# Nanobody edits against pyridoxine/pyridoxamine 5'-phosphate oxidase

The target was pyridoxine/pyridoxamine 5'-phosphate oxidase from Actinomycetes.

Target sequence: MGVELSEAVRALIDGRNYAALATINADGGPQTSAMWVGRDGDDLLFSTVAGRSKERNMRRDPRVSVTIMDREDPERYTEIRGRASITPDPERSLDNELSHKYDGRDAGPDAPGAERVIVRVVAERVTGHVR

Starting nanobody, numbered sequentially along the chain: QVQLQESGGGLVQAGGSLRLTCALSERFNPLYDLGWFRQPPGKEREFVASLLWAFGSTHYTDSVKGRFTISRDNAENTLYLQMNSLKTEDTAVYYCAAGESGDPSDPDDYDYWGQGTQVTVSS

Predicted complex (target, then binder):
Amino acid sequence: MGVELSEAVRALIDGRNYAALATINADGGPQTSAMWVGRDGDDLLFSTVAGRSKERNMRRDPRVSVTIMDREDPERYTEIRGRASITPDPERSLDNELSHKYDGRDAGPDAPGAERVIVRVVAERVTGHVR
Amino acid sequence: QVQLQESGGGLVQAGGSLRLTCALSERFNPLYDLGWFRQPPGKEREFVASLLWAFGSTHYTDSVKGRFTISRDNAENTLYLQMNSLKTEDTAVYYCAAGESGDPSDPDDYDYWGQGTQVTVSS
């Protein structure tokens, strides 16, 4: 069951701030990557492609941590710990939505055979300076 | 269609230098890693170097640190690998690659691959 996000946390997610998404490798070590982030209610949304190391990590162990820093004032940051679930995005609707948010245009073509997916993170704990 | 095309390979004496070029047919979004991999004769493809497009951050495999430099030219939409102090063990087919930000040393995190260019280092 997810926790409710404050308006301040929602504002960080809704802004054009980059998210650092941490996933757990097979050996238990962390992998962190910079990602565009969106929101559906209090859930975080990410777009990626099936078969990537982060996607395989989340399928094996859904525990994630997401840090979002305000681009103008990076000490204003939140950390959201939660669990990921993955669903197909064959229409690339999220990919295009995020591309418009960050780049002002539809996403470019995926590689042939790519299977675009949506990563949904349900928040379990919020820490950091903005909570 | 996104295409990557390597050039600049060839035969070079040990201790020499080569500069590999990868022409990119499209601009990638800022969160793509660009990378160089190589496949030595009879061996699996291995990571050489990567560059994160948004911030210019670079990563190198240990055996090439201090000898190889990855770089790009935004105006020419081109990725480079400057290879100095070449050794016979650097002999391989070199591939450029591009993929969304992830593990830059994992070939599975790269979506687009060039056809490769041969580098042969003679003793």

The structures and binding effects described here were all computed, and experiments might show something different.

Round 1. L31E with D109R was predicted to diminish binding. In the binder's CDR1, L31 had rested against target Y18, A34, M35 and W36, while D109 in CDR3 lay against target R52 and hydrogen-bonded to S53. The variant could not be placed reliably. A charge on the hydrophobic patch or an arginine beside target R52 could each have been responsible. The starting design remained the incumbent.

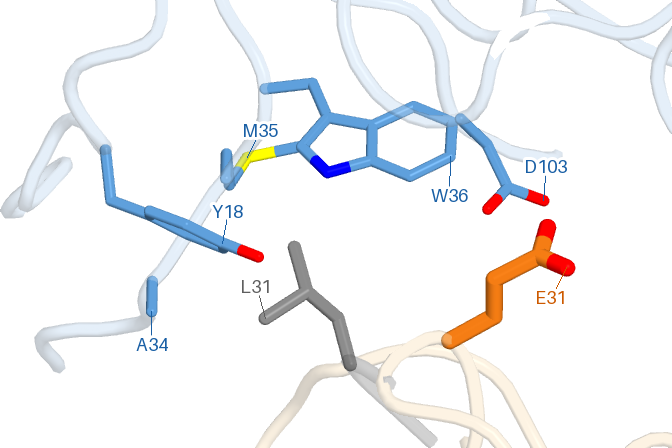
L31E is overlaid on the earlier design's pose near target Y18, A34, M35 and W36, with the old side chain gray, the new one orange and target residues blue. Throughout, dashed lines are the polar contacts of just the one model drawn; the text counts only contacts that most of the models share.

Round 2. P30L with D108T was expected to reduce affinity. Binder P30 had only grazed target Y18, whereas D108 formed a salt bridge with target R56. No dependable complex emerged, so the effect of a bulkier CDR1 residue could not be separated from that of the CDR3 change. Neither edit was kept.

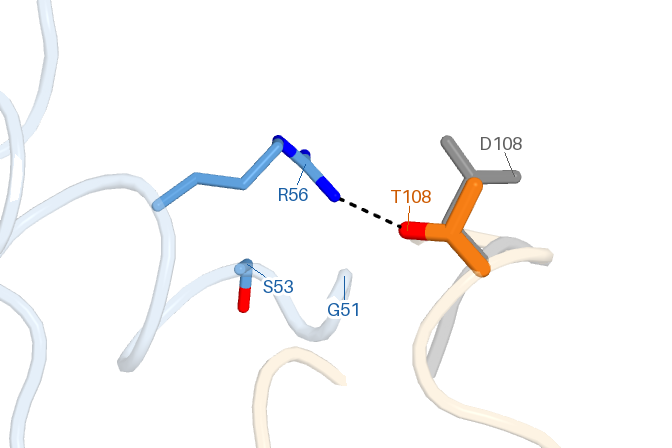
D108T is shown with target G51, S53 and R56.

Round 3. Predicted affinity was lower with S101G and D109F. Binder S101 had made a backbone hydrogen bond to target K54, and D109 had bonded to both the backbone and side chain of target S53. The new binding geometry was uncertain, but a phenyl ring cannot replace those aspartate bonds, and glycine may have loosened CDR3. The incumbent stood.

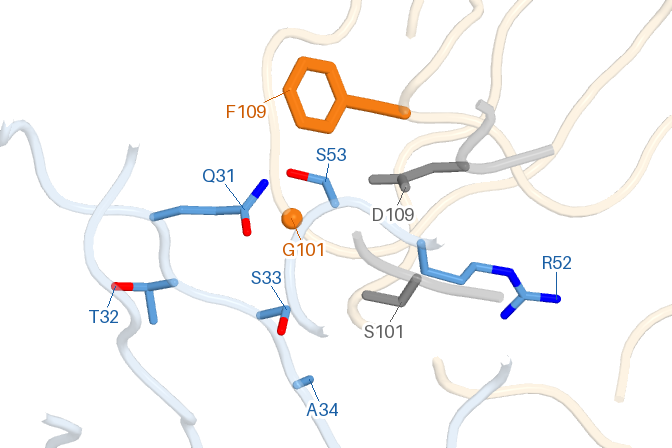
D109F and S101G are shown with target Q31, T32, S33, A34, R52 and S53.

Round 4. D103W alone was predicted to be deleterious and was dropped. Binder D103, in CDR3, had made only glancing contact with target Q31 and S53. With tryptophan there, the nanobody had no convincing placement. Those light contacts did not explain the loss, although the large ring may have been hard to accommodate.

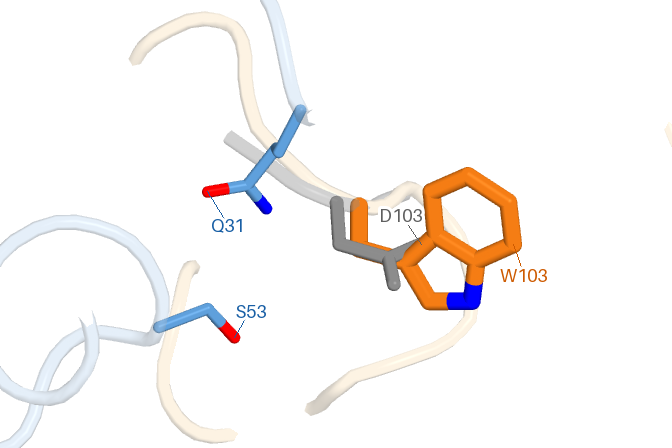
D103W is shown beside target Q31 and S53.

Round 5. S101Y with D108E was predicted to be damaging. Binder S101 had bonded through the backbone to target K54, and D108 had paired with target R56. Both edits enlarged CDR3 side chains, with glutamate preserving the charge. Crowding was therefore a possible cause, but there was no trustworthy structure to confirm it. The incumbent was unchanged.

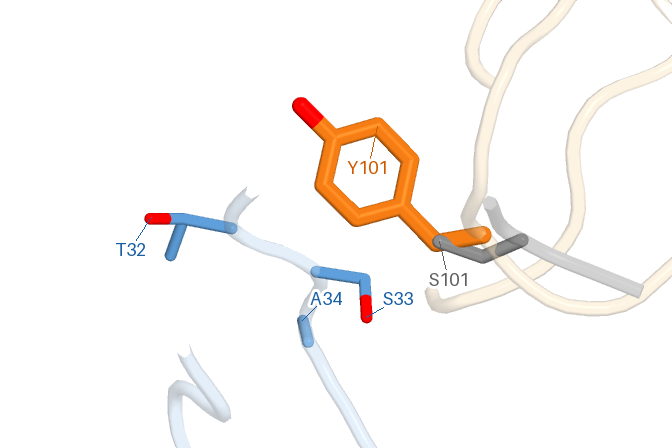
S101Y is shown near target T32, S33 and A34.

Round 6. G102L with Y112T was expected to reduce affinity and was set aside. Binder G102 had skimmed target Q31, S33 and K54. Y112, at the end of CDR3, had hydrogen-bonded to the backbone of target P109 and leaned on A111. The variant's contacts were unresolved. Leucine may have been too large, or threonine too small to replace the ring.

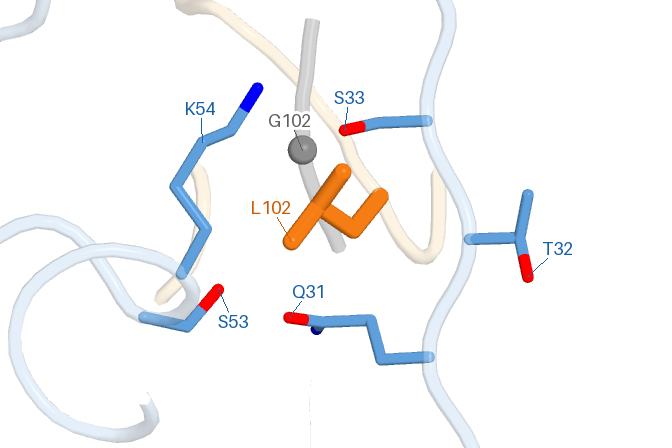
G102L is shown among target Q31, T32, S33, S53 and K54.

Round 7. Y112F was predicted to boost binding, and the variant became the incumbent. Removing the hydroxyl cost the hydrogen bond to the backbone of target P109, but the ring now lay against target D110 as well as A111. This loop seemed to suit a plain aromatic ring, perhaps because the hydroxyl's bonding did not repay the cost of shedding its water.

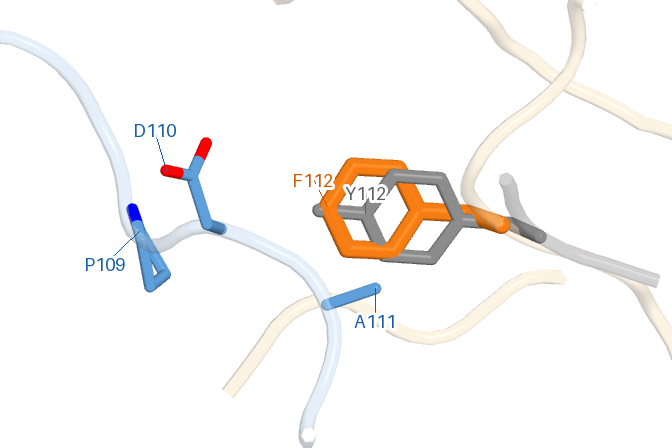
Y112F is shown with target P109, D110 and A111.

Round 8. With L31F and G102R, predicted affinity was far lower than the incumbent's. Binder L31 had sat against target Y18, A34 and M35, with G102 close to target Q31, S33 and K54. No reliable arrangement was found. Phenylalanine may have fitted the hydrophobic patch poorly, and arginine would have brought bulk and positive charge near target K54. Both were discarded.

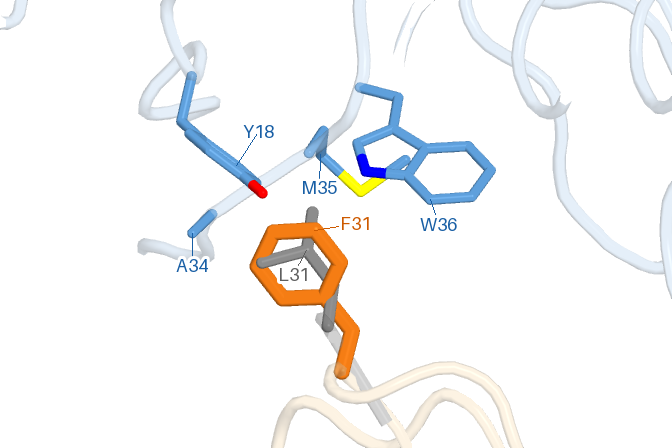
L31F is shown with target Y18, A34, M35 and W36.

Round 9. E26H with D111G was expected to enhance affinity, and both were carried forward. In CDR1, binder E26 had lacked a lasting contact, whereas H26 rested on target P109. In CDR3, D111 had formed a salt bridge with target R52, whereas G111 merely brushed R52 and A111. Binder E100 also came near the like-charged target D110. The new packing, or the removal of acidic groups around that target loop, may have outweighed these costs, but neither edit was tested alone.

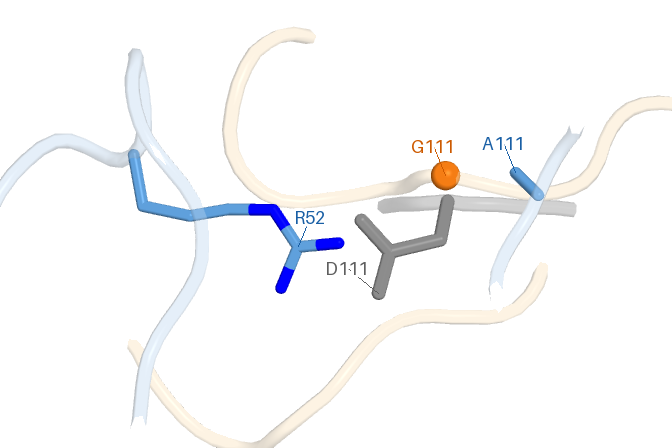
D111G is shown with target R52 and A111.

Round 10. L31I was predicted to diminish binding and was not retained. Leucine had reached target Y18, A34, M35 and W36, while isoleucine touched only Y18. Binder E100 no longer sat near target D110, but any relief of repulsion was evidently insufficient. Since the two side chains are similarly hydrophobic, the patch appeared to favor leucine's shape, which branches farther from the backbone.

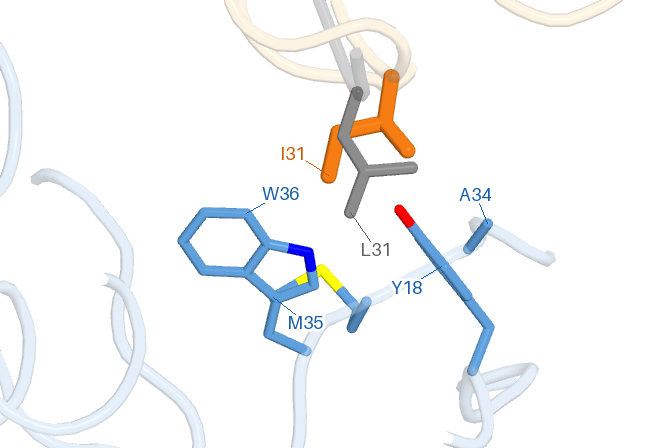
L31I is shown beside target Y18, A34, M35 and W36.

Round 11. D109P was predicted to be severely damaging. Binder D109 had nestled against target R52 and S53, hydrogen-bonding to the serine and its backbone. The proline variant had no credible binding geometry. Loss of the carboxylate probably mattered, and proline's rigid ring may also have distorted CDR3. The incumbent kept its aspartate.

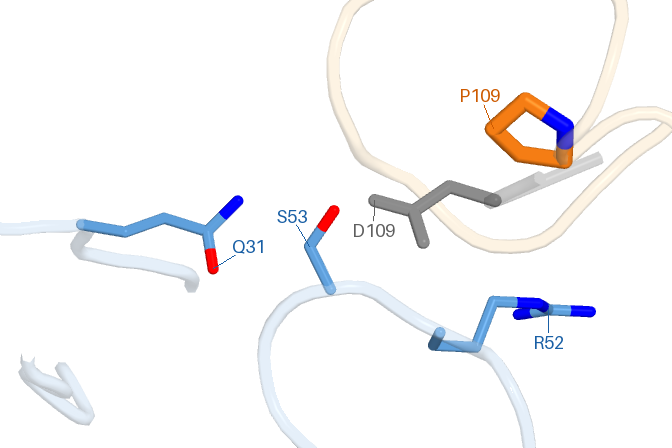
D109P is shown with target Q31, R52 and S53.

Round 12. P30G with D108K was predicted to be advantageous, giving a new incumbent. Binder P30 had grazed target Y18, but G30 made no persistent contact. The salt bridge from binder D108 to target R56 disappeared, leaving K108 in faint contact with target G51, R52 and R56. These contacts did not explain the gain. Glycine may have let CDR1 settle more comfortably, though the share due to each edit was unknown.

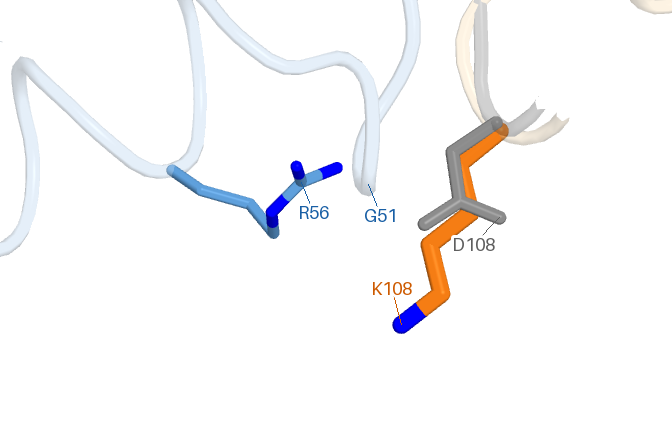
D108K is shown near target G51 and R56.

Round 13. D109F with G111S was expected to reduce affinity sharply, so neither was adopted. Binder D109 had still held its hydrogen bonds to target S53, and G111 had lightly touched target R52 and A111. The variant could not be positioned with confidence. Loss of the aspartate fitted the earlier results at position 109, although a contribution from S111 could not be excluded.

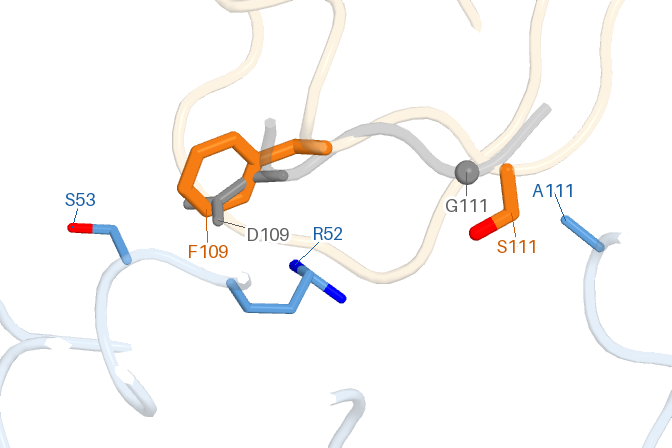
D109F and G111S are shown with target R52, S53 and A111.

Round 14. S101G on its own was predicted to be deleterious. The backbone hydrogen bond to target K54 survived, but neighboring binder E100 lost its salt bridge with target R52, along with its proximity to target D110. Serine may therefore have helped hold CDR3 in a shape that presented E100 to the arginine. The incumbent retained S101.

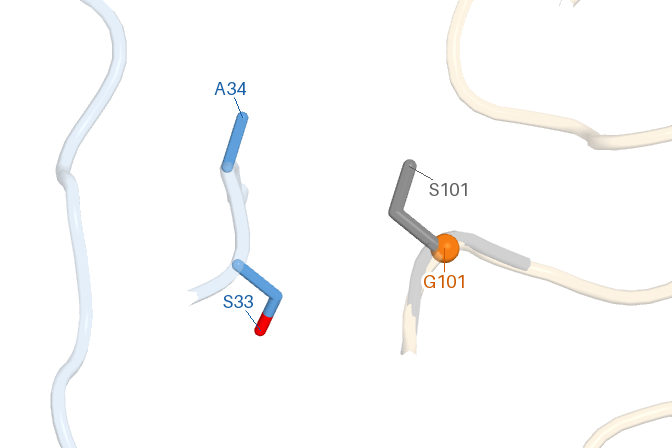
S101G is shown beside target S33 and A34.

Round 15. The reversion F112Y lowered predicted affinity, and F112 stayed. Tyrosine preserved the ring's contacts with target D110 and A111 and added hydrogen bonds to the backbone of target P109 and A111. The contacts alone thus did not account for the decline. As in round 7, the cost of desolvating the hydroxyl may have exceeded what hydrogen bonding returned.

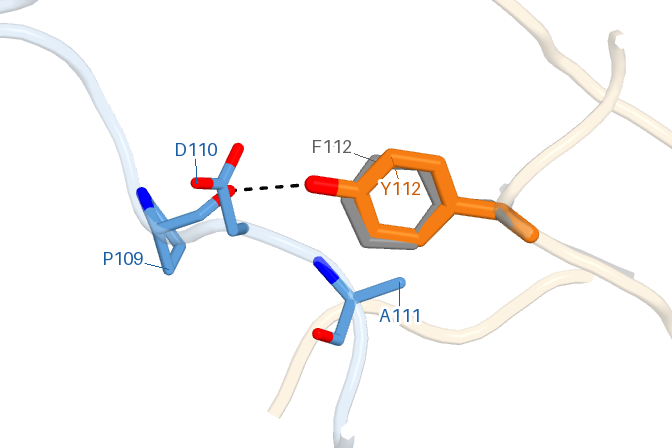
F112Y is shown with target P109, D110 and A111.

Round 16. G102H with K108E was predicted to diminish binding greatly, and both were rejected. In the incumbent, G102 made a backbone hydrogen bond to target Q31, while K108 only skirted target G51, R52 and R56. The variant yielded no dependable complex. Histidine may have crowded a closely fitting stretch of backbone, consistent with the leucine and arginine variants, but each of these came with a second edit.

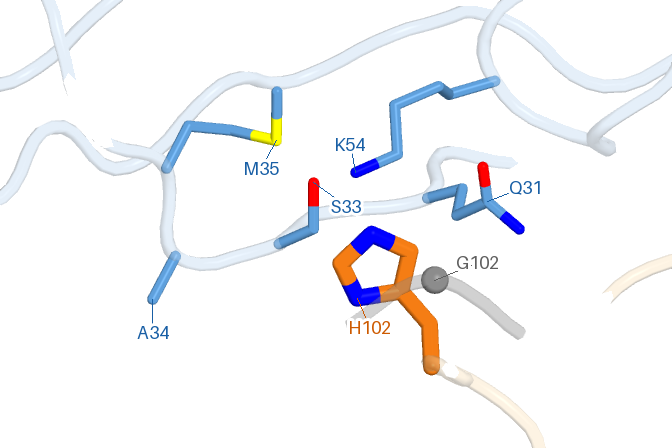
G102H is shown among target Q31, S33, A34, M35 and K54.

The best design overall was the incumbent from round 12, carrying E26H, P30G, D108K, D111G and Y112F. Its predicted affinity was far higher than that of the starting nanobody, and its interface was modelled with moderate confidence.

Final sequence: QVQLQESGGGLVQAGGSLRLTCALSHRFNGLYDLGWFRQPPGKEREFVASLLWAFGSTHYTDSVKGRFTISRDNAENTLYLQMNSLKTEDTAVYYCAAGESGDPSDPKDYGFWGQGTQVTVSS

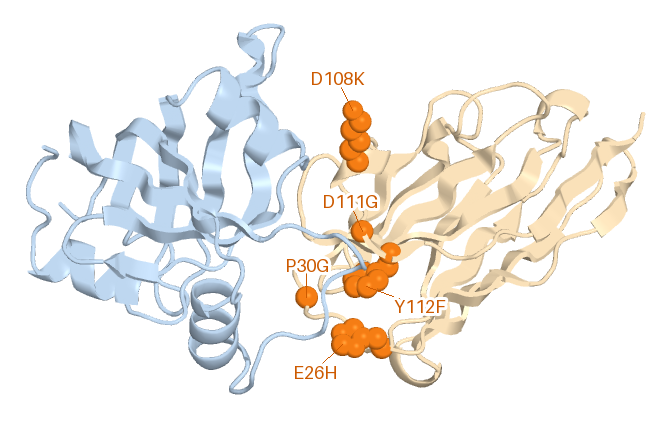
The final complex is shown with the target in pale blue, the binder in pale orange and the side chains that differ from the start as orange spheres.

Taken together, the predictions favored a binder with a hydrophobic anchor in CDR1 and well-placed polar groups in CDR3. On the target patch of Y18, A34, M35 and W36, that meant leucine at binder position 31, with N29 also resting on W36. Facing the target's basic region, it meant D109 hydrogen-bonded to target S53, E100 paired with target R52 and R116, and D106 paired with target R56. Binder N29, E100 and D106 were never edited, so their roles were inferred from contacts only. The small binder residues S101 and G102 supplied backbone bonds to target K54 and Q31. At the target loop from P109 to A111, phenylalanine was preferred over tyrosine at binder position 112, and framework V2 lay against target P109.

The predictions argued against replacing binder L31 or D109, putting glycine at 101 or tryptophan at 103, and, less directly, adding bulk at 101 or 102. They did not require every salt bridge: binder D108 and D111 were both replaced in favorable pairs, D108K with P30G and D111G with E26H, so those edits were supported only in combination.